Client: Which surface of the target does this nanobody cover?

Consultant: Mainly an exposed loop and a neighbouring strand of the asymmetrical bis(5'-nucleosyl)-tetraphosphatase from Amygdalobacter. Every structure and outcome here is computed, not measured.

Client: The target sequence is: MAREKSCGAIAFTCLNGVRYYVIVQQIDGHHGFPKGHVEGDESEIMTAMREIKEETGLEPKIMHGFRYEDSYLLPNKADTLKQVIYFLAEYSNQILVPQASEIKQIELLPYDEAYQRLEYYSLKRALHLAEHFLQTSK

The starting binder, numbered sequentially, is: QVQLQESGGGLVQPGGSLRLSCIASGRTSSLYAMGWFRQVPGKERTFVSGIRLDSGNTYYVNSVKGRFTISRDRAKNTVYLQMNSLKPEDTAVYYCAAQSPDPGKYYWGQGTQVTVSS

Structure prediction before any mutation:
Amino acid sequence: MAREKSCGAIAFTCLNGVRYYVIVQQIDGHHGFPKGHVEGDESEIMTAMREIKEETGLEPKIMHGFRYEDSYLLPNKADTLKQVIYFLAEYSNQILVPQASEIKQIELLPYDEAYQRLEYYSLKRALHLAEHFLQTSK
Amino acid sequence: QVQLQESGGGLVQPGGSLRLSCIASGRTSSLYAMGWFRQVPGKERTFVSGIRLDSGNTYYVNSVKGRFTISRDRAKNTVYLQMNSLKPEDTAVYYCAAQSPDPGKYYWGQGTQVTVSS
């Protein structure tokens, strides 16, 4: 059984009392959160931080107590299990610029619009759990 | 190690234009990105636009798309913000910012006032 592992984060910022989530559109057109493959001896958090900076330019702060895992078989690779880990991370006062080679566009969206923008139910669930976590944690 | 100097602010009528400039000096060769923020008194500073210095890729917040254009002159280490179709809500102090490859290392200018008023 081959394994692939990616890490990223649900990144957000607050402006005038409103939370905005960072939603990236991949070159293939699907929407999601910034993420990428683990390299070398990186921890999950190191991978997430590196990929967020590469794809968006952001250096957010990882929030304690949130870790979402999704695992699935890859449709194009026999006997390969894909694992994706998402943390939750806040940023403020940072330059946001997409990496053109992998990212078609980036949107800053409030929860309802971000939820509708995500095509995959696993990502909608991750976003819902993140929003719930933020509403109940202080 | 990096100093940023803004210029080009001023008073303009609604619908008018201004061009802000930001000259970077010091150890500028490794700067990763530059951008513009703006701040209204009593409110948080907010991001306006950015440019990657390695690729030239740009980004604009929705409220300024189609009206503002960020650009650069590599030879002069200068970034510009062309602001067209200015509205009263664009009134703010505009700050230039730069990011180096070093984690968490941001540089800020002193700010330039833009006032859009009839």
């Amino acid at each position: 059984m081959a394994r692939e592992k990616s890490c990223g984060a649900i990144a957000f910022t607050c402006l005038n009392g409103v939370r905005y989530y960072v939603i990236v559109q991949q070159i293939d057109g699907h929407h999601g959160f910034p993420k990428g493959h683990v390299e070398g001896d990186e921890s999950e958090i190191m991978t997430a931080m590196r990929e967020i900076k590469e794809e968006t330019g952001l250096e957010p702060k990882i929030m304690h107590g949130f870790r979402y895992e999704d695992s699935y078989l890859l449709p194009n690779k026999a006997d390969t299990l894909k694992q994706v880990i998402y943390f939750l991370a806040e940023y403020s006062n940072q330059i946001l610029v997409p990496q053109a080679s992998e990212i078609k566009q980036i949107e800053l969206l409030p929860y309802d619009e971000a939820y509708q923008r995500l095509e995959y139910y696993s990502l909608k669930r991750a976003l819902h759990l993140a929003e719930h976590f933020l509403q109940t944690s202080k | 190690q990096v100093q940023l100097q803004e210029s080009g602010g001023g008073l303009v009528q609604p619908g008018g234009s201004l061009r802000l400039s930001c000259i970077a000096s010091g150890r500028t060769s490794s700067l990763y990105a530059m951008g513009w923020f703006r701040q209204v008194p009593g409110k948080e500073r907010t991001f306006v636009s950015g440019i990657r210095l390695d690729s030239g890729n740009t980004y604009y917040v929705n409220s300024v798309k189609g009206r503002f254009t960020i650009s650069r002159d590599r030879a002069k280490n200068t970034v510009y913000l062309q602001m067209n179709s200015l509205k009263p809500e664009d009134t703010a102090v505009y700050y230039c910012a730069a990011q180096s490859p070093d984690p968490g290392k941001y540089y800020w200018g002193q700010g330039t006032q833009v006032t859009v008023s009839s």

Do the CDR1 edit Y32W and the CDR2 edit G50A reduce its affinity?

Consultant: No, predicted affinity stays about level, so neither is kept. Trp32 rests against target Lys53, which tyrosine only grazed, and Ala50, like glycine, skims target Ile95 and Val97. Hydrogen bonds shift elsewhere, perhaps offsetting any gain.

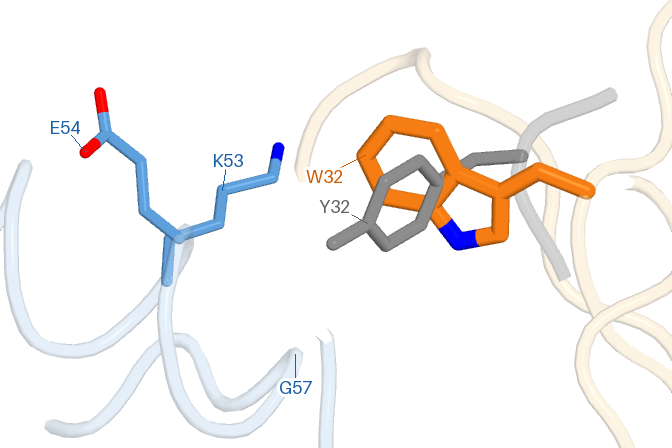
Y32W near target Lys53, Glu54 and Gly57, with the old side chain gray, the new orange and target residues blue. Here and below, any dashes link polar atoms that lie close in one sampled model; the description keeps to bonds found in a majority of the models.

Client: Will the target be bound less tightly after G50D and N57G in CDR2?

Consultant: Yes, far less tightly by prediction, with no reliable placement. Asp50 would bring charge beside the target's nonpolar Ile95 and Val97, while Gly57 removes the asparagine that hydrogen-bonded to target Pro98's backbone. Either could hurt.

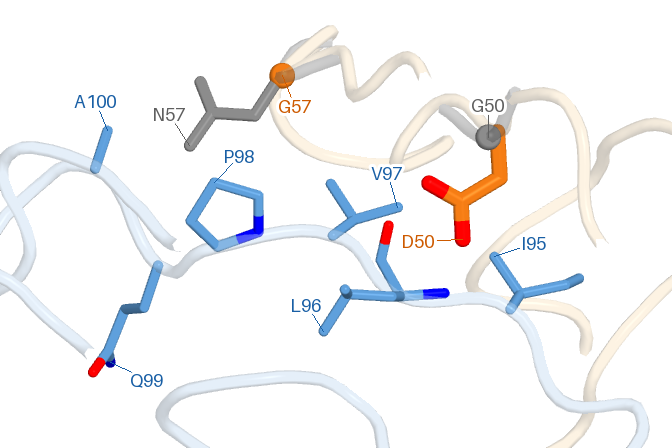
G50D and N57G overlaid on the earlier pose, near target Ile95 through Ala100.

Client: Do R52N in CDR2 and Q99K in CDR3 give better affinity than the running best has?

Consultant: Yes, far better predicted affinity, and both carry forward. Asn52 gives up arginine's hydrogen bonds to the backbone of target Glu54 and Val97. Binder residue 99, formerly against target Ile95, now forms a salt bridge with target Glu59, despite the like-charged target Lys53 nearby. That pairing may help, but the edits share the credit.

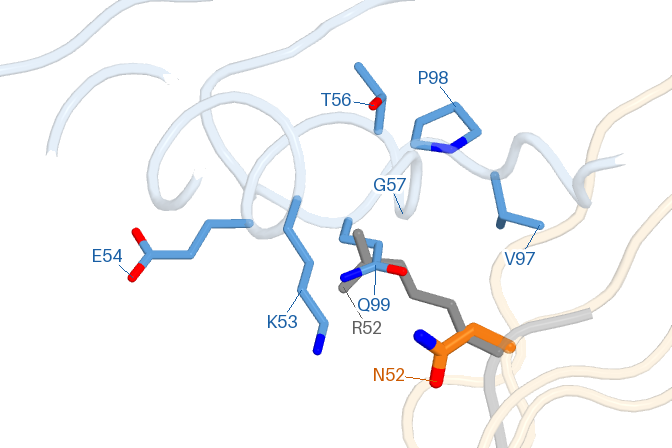
R52N near target Glu54, Val97 and Gln99.

Client: Is the variant with Y32N in CDR1 and A97F in CDR3 better, worse or tied?

Consultant: Far worse, as modelled, with no convincing complex. Binder Tyr32 only brushed the target, as did Ala97 at target Ile95. A phenyl ring may not fit there, though Y32N could contribute.

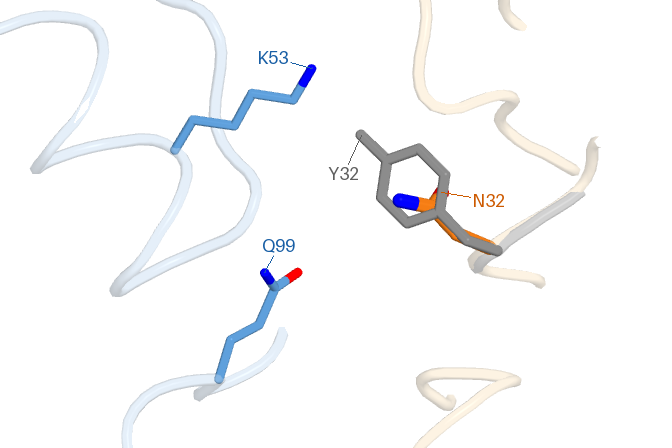
Y32N overlaid on the earlier pose, near target Lys53 and Gln99.

Client: Do Y59G in CDR2 and A97P reduce affinity?

Consultant: No, computed affinity hardly moves, so the running best stands. Gly59 loses tyrosine's packing on target Leu96, Pro98 and Ile106, and its hydrogen bond to the Ile106 backbone. Binder Pro97 settles against target Ile95, and new hydrogen bonds reach target Gln105 and Glu107, possibly compensating.

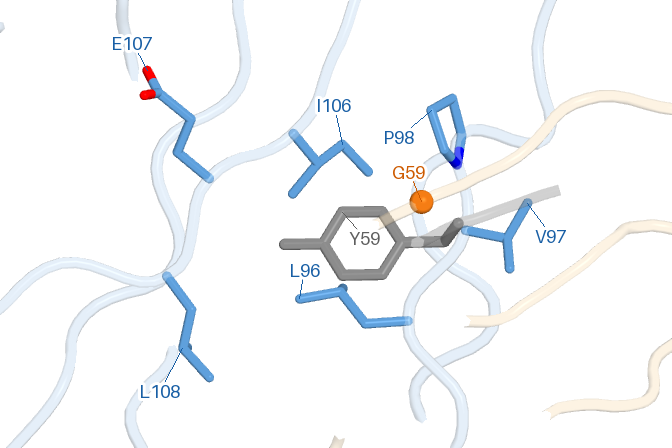
Y59G near target Leu96, Pro98 and Ile106.

Client: Is binding less tight after G35P in CDR1 and P103K in CDR3?

Consultant: Yes, it is predicted to be far weaker, without a dependable pose. Binder Gly35 lay near target Ile95, and Pro103 near target Glu59. Lysine should suit an acidic neighbour, so I suspect Pro35 distorts its strand.

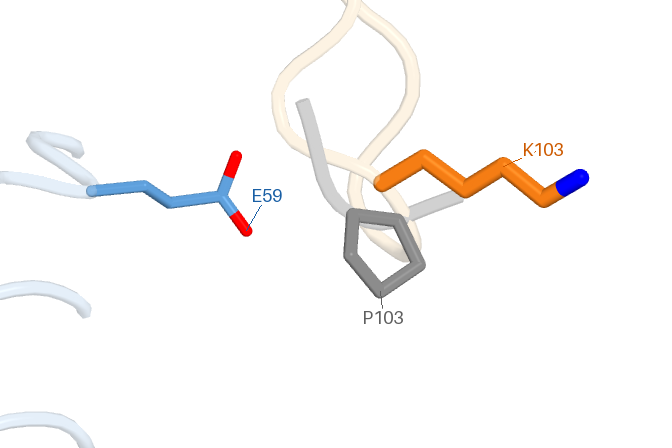
P103K overlaid on the earlier pose, near target Glu59.

Client: Do D54K and Y59M, both in CDR2, beat the running best?

Consultant: Yes, predicted affinity is better, and both are kept. Flexible, nonpolar Met59 trades tyrosine's hydrogen bond and Pro98 contact for packing on target Val97 and Glu107, retaining Leu96 and Ile106. Binder Asn52 now also leans on Val97. Residue 54 makes no lasting contact either way, but its charge reversal could still matter.

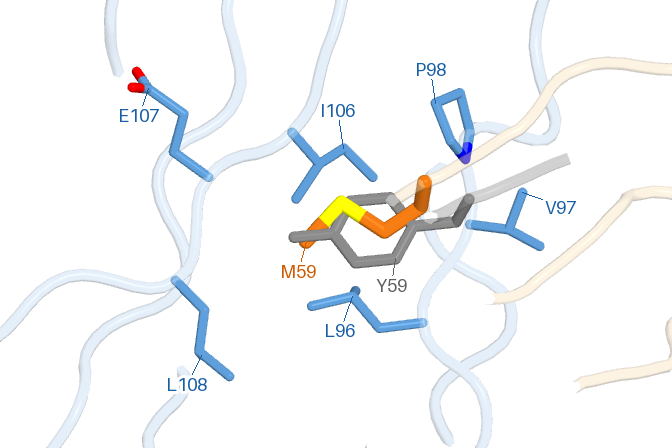
Y59M near target Leu96, Val97, Ile106 and Glu107.

Client: How would you tag the variant with P101W and P103G in CDR3?

Consultant: A predicted tie, so it is set aside. Trp101 lies against target Lys53, which proline scarcely reached, while Gly103 loses a faint contact with target Glu59. Binder Gly104's hydrogen bond to Glu59 goes too. Covering Lys53 again brings no net gain.

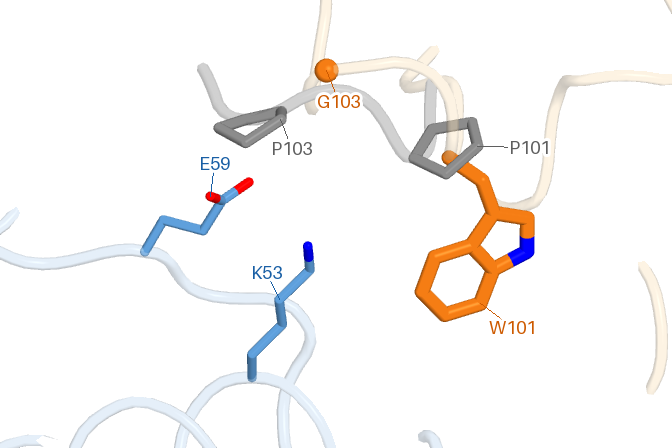
P101W and P103G near target Lys53 and Glu59.

Client: Do A98P and Y106I in CDR3 reduce affinity?

Consultant: Yes, sharply in the prediction, and no trustworthy pose emerges. Binder Tyr106 covered target Gln94 and Ile95 and hydrogen-bonded to the Ile95 backbone. Isoleucine lacks its ring and hydroxyl, while proline replacing Ala98, also near Ile95, might bend the base of CDR3.

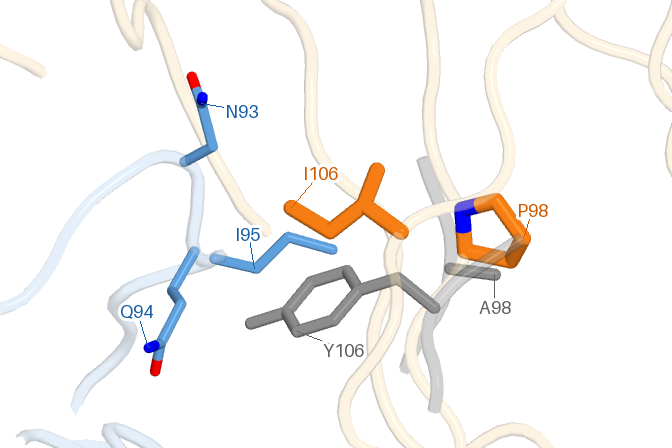
A98P and Y106I overlaid on the earlier pose, near target Asn93, Gln94 and Ile95.

Client: Will the target be held less tightly after D102Q and P103K in CDR3?

Consultant: No, about equally tightly by prediction, so neither is adopted. Gln102 loses aspartate's glancing contact with target Glu59, and Lys103 only skims it, forming no salt bridge. Since P103K is tolerated here, G35P looks likelier to explain that earlier loss.

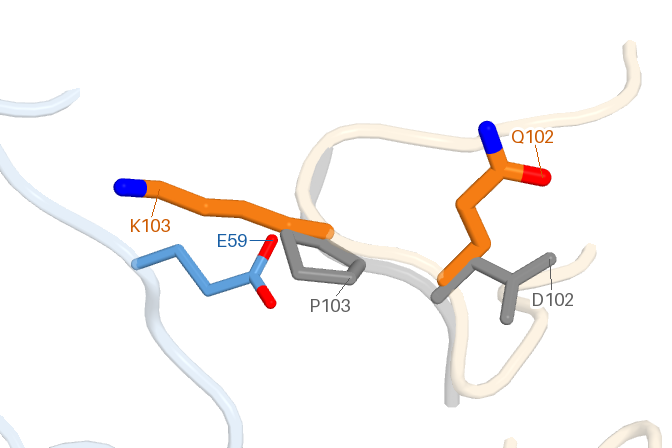
D102Q and P103K near target Glu59.

Client: Do N52V and T58H in CDR2 improve on the running best?

Consultant: No, expected affinity is about equal, and both are dropped. Val52 still meets target Val97 but loses asparagine's hydrogen bond to target Gln99, and His58, like threonine, grazes target Pro98. With new hydrogen bonds forming elsewhere, the lost one seems replaceable.

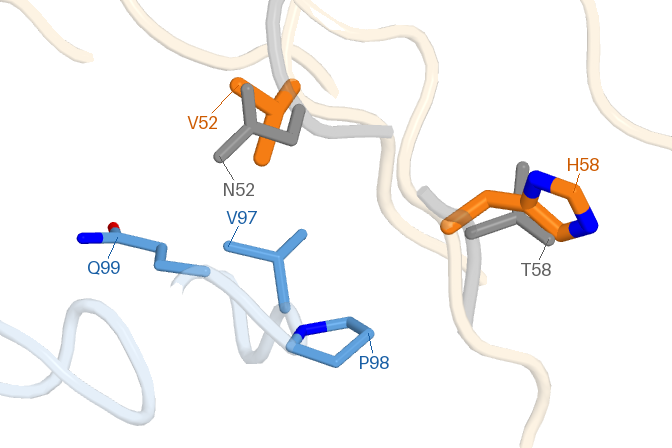
N52V and T58H near target Val97, Pro98 and Gln99.

Client: Better, worse or tie for Y32R in CDR1 with G104V in CDR3?

Consultant: A modelled tie, leaving the running best unchanged. Arg32 abandons tyrosine's contact with target Gln99. Val104 presses on target Glu59, replacing glycine's backbone hydrogen bond. Binder Lys99 exchanges its salt bridge for a hydrogen bond to target Gly57's backbone, so the bridge appears dispensable.

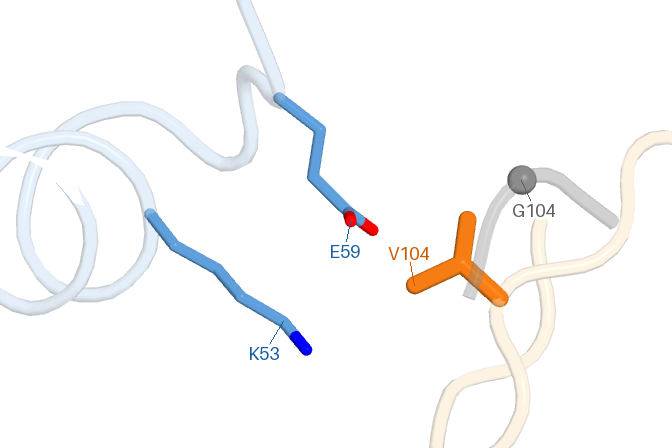
G104V near target Lys53 and Glu59, with the old binder overlaid on the new pose.

Client: Do N57S in CDR2 and P101Y in CDR3 lower affinity?

Consultant: No, predicted affinity is much the same, and neither stays. Ser57 touches target Pro98 without asparagine's backbone hydrogen bond, which binder Asn52 now supplies, perhaps compensating. Tyr101 loses proline's faint contact with target Lys53.

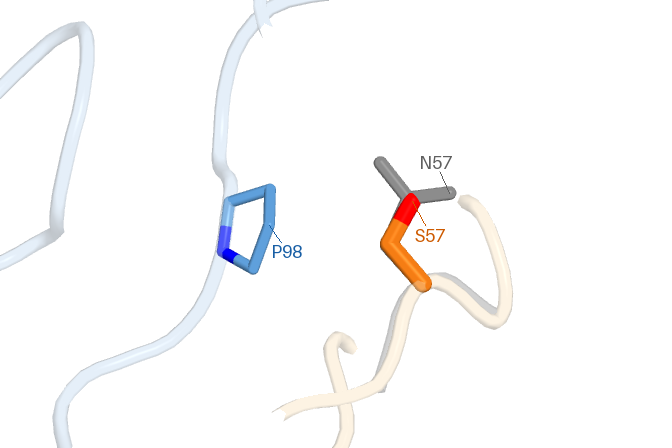
N57S near target Pro98.

Client: Is binding looser after G50Y in CDR2 and P103H in CDR3?

Consultant: Yes, far looser as computed, with no credible placement. Binder position 103, by target Glu59, has tolerated glycine and lysine, so Tyr50 is my suspect. Its ring would probably crowd target Ile95 and Val97, where glycine left room.

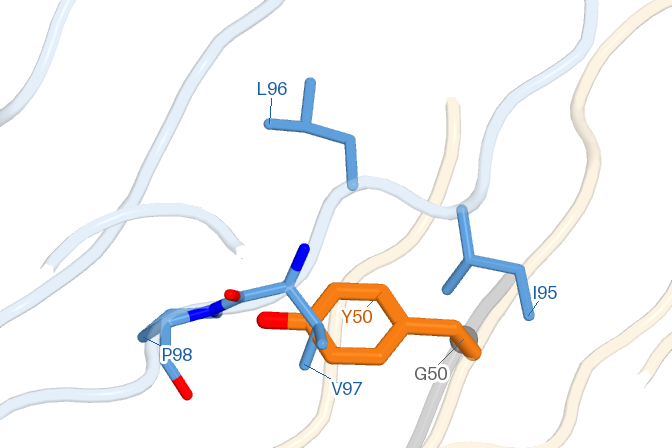
G50Y overlaid on the earlier pose, near target Ile95 through Pro98.

Client: Do N52Y and M59Y in CDR2 give better affinity than the running best?

Consultant: No, far poorer predicted affinity, and the pose is uncertain. Both replaced residues sat against target Val97. Tyr59 was accommodated earlier, which points to Tyr52, whose rigid ring may not fit where asparagine, valine and flexible arginine did.

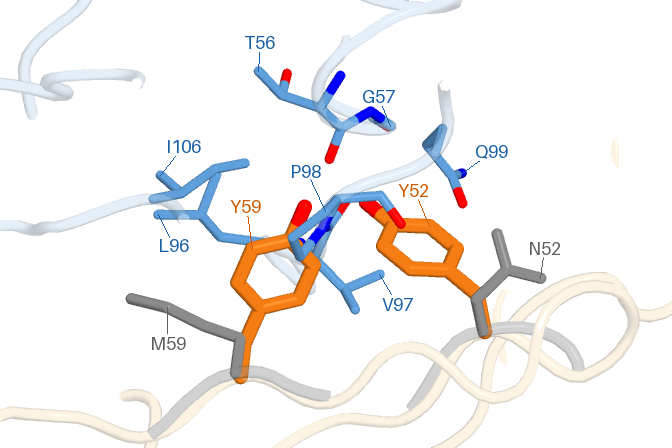
N52Y and M59Y overlaid on the earlier pose, near target Leu96 through Gln99 and Ile106.

Client: What tag goes on A33F in CDR1 with K99R in CDR3?

Consultant: Far worse by prediction, with no settled pose. Binder Ala33 fitted against target Ile95, where phenylalanine probably clashes. Arg99 keeps the charge that paired with target Glu59, though its bulkier tip could also interfere.

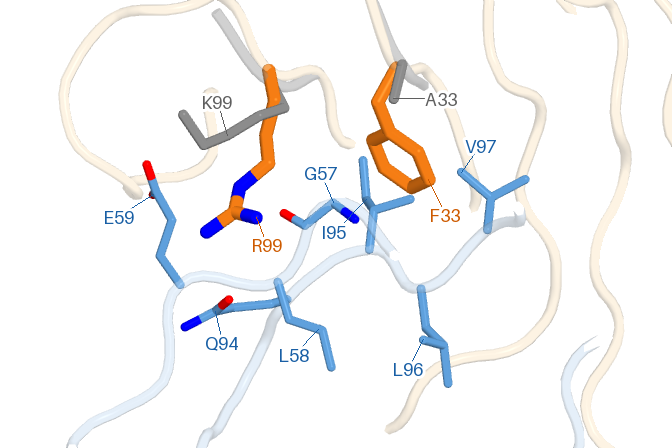
A33F and K99R overlaid on the earlier pose, near target Glu59 and Ile95.

Client: Which design is best overall?

Consultant: The one carrying R52N, D54K, Y59M and Q99K, predicted to bind far better than the start, with a confidently modelled interface.

Its sequence is: QVQLQESGGGLVQPGGSLRLSCIASGRTSSLYAMGWFRQVPGKERTFVSGINLKSGNTMYVNSVKGRFTISRDRAKNTVYLQMNSLKPEDTAVYYCAAKSPDPGKYYWGQGTQVTVSS

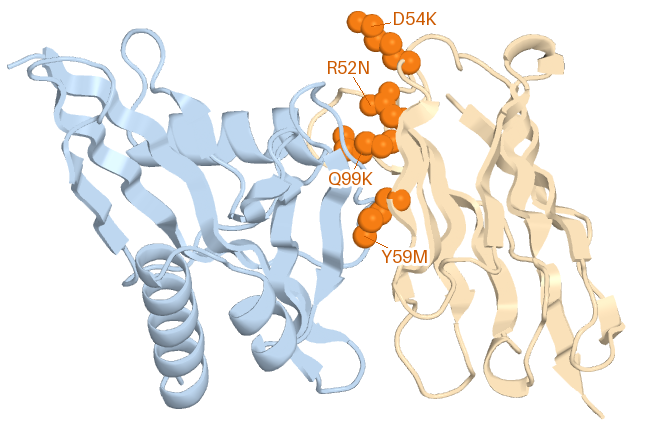
The final complex, with target pale blue, binder pale orange and changed side chains as orange spheres.

Client: What does this target want from a binder?

Consultant: The predictions favor a close, largely nonpolar fit around the target loop from Asn93 to Pro98. Binder Ala33, Phe37, Phe47 and Tyr106 surround target Ile95, while framework Arg45 and Trp108 meet Asn93. In CDR2 they favor a compact residue at 52 and methionine at 59 against target Val97, with Asn52 or Asn57 hydrogen-bonding to the Pro98 backbone. Lysine suits binder position 99, near target Glu59, and accompanies a gain at 54. Binder positions 32 and 101 to 104 accept several substitutions without benefit.

Since edits came in pairs, the cautions are inferences: avoid aromatic rings at binder positions 33, 50, 52 and 97, negative charge at 50, proline at 35 or 98, and losing Tyr106.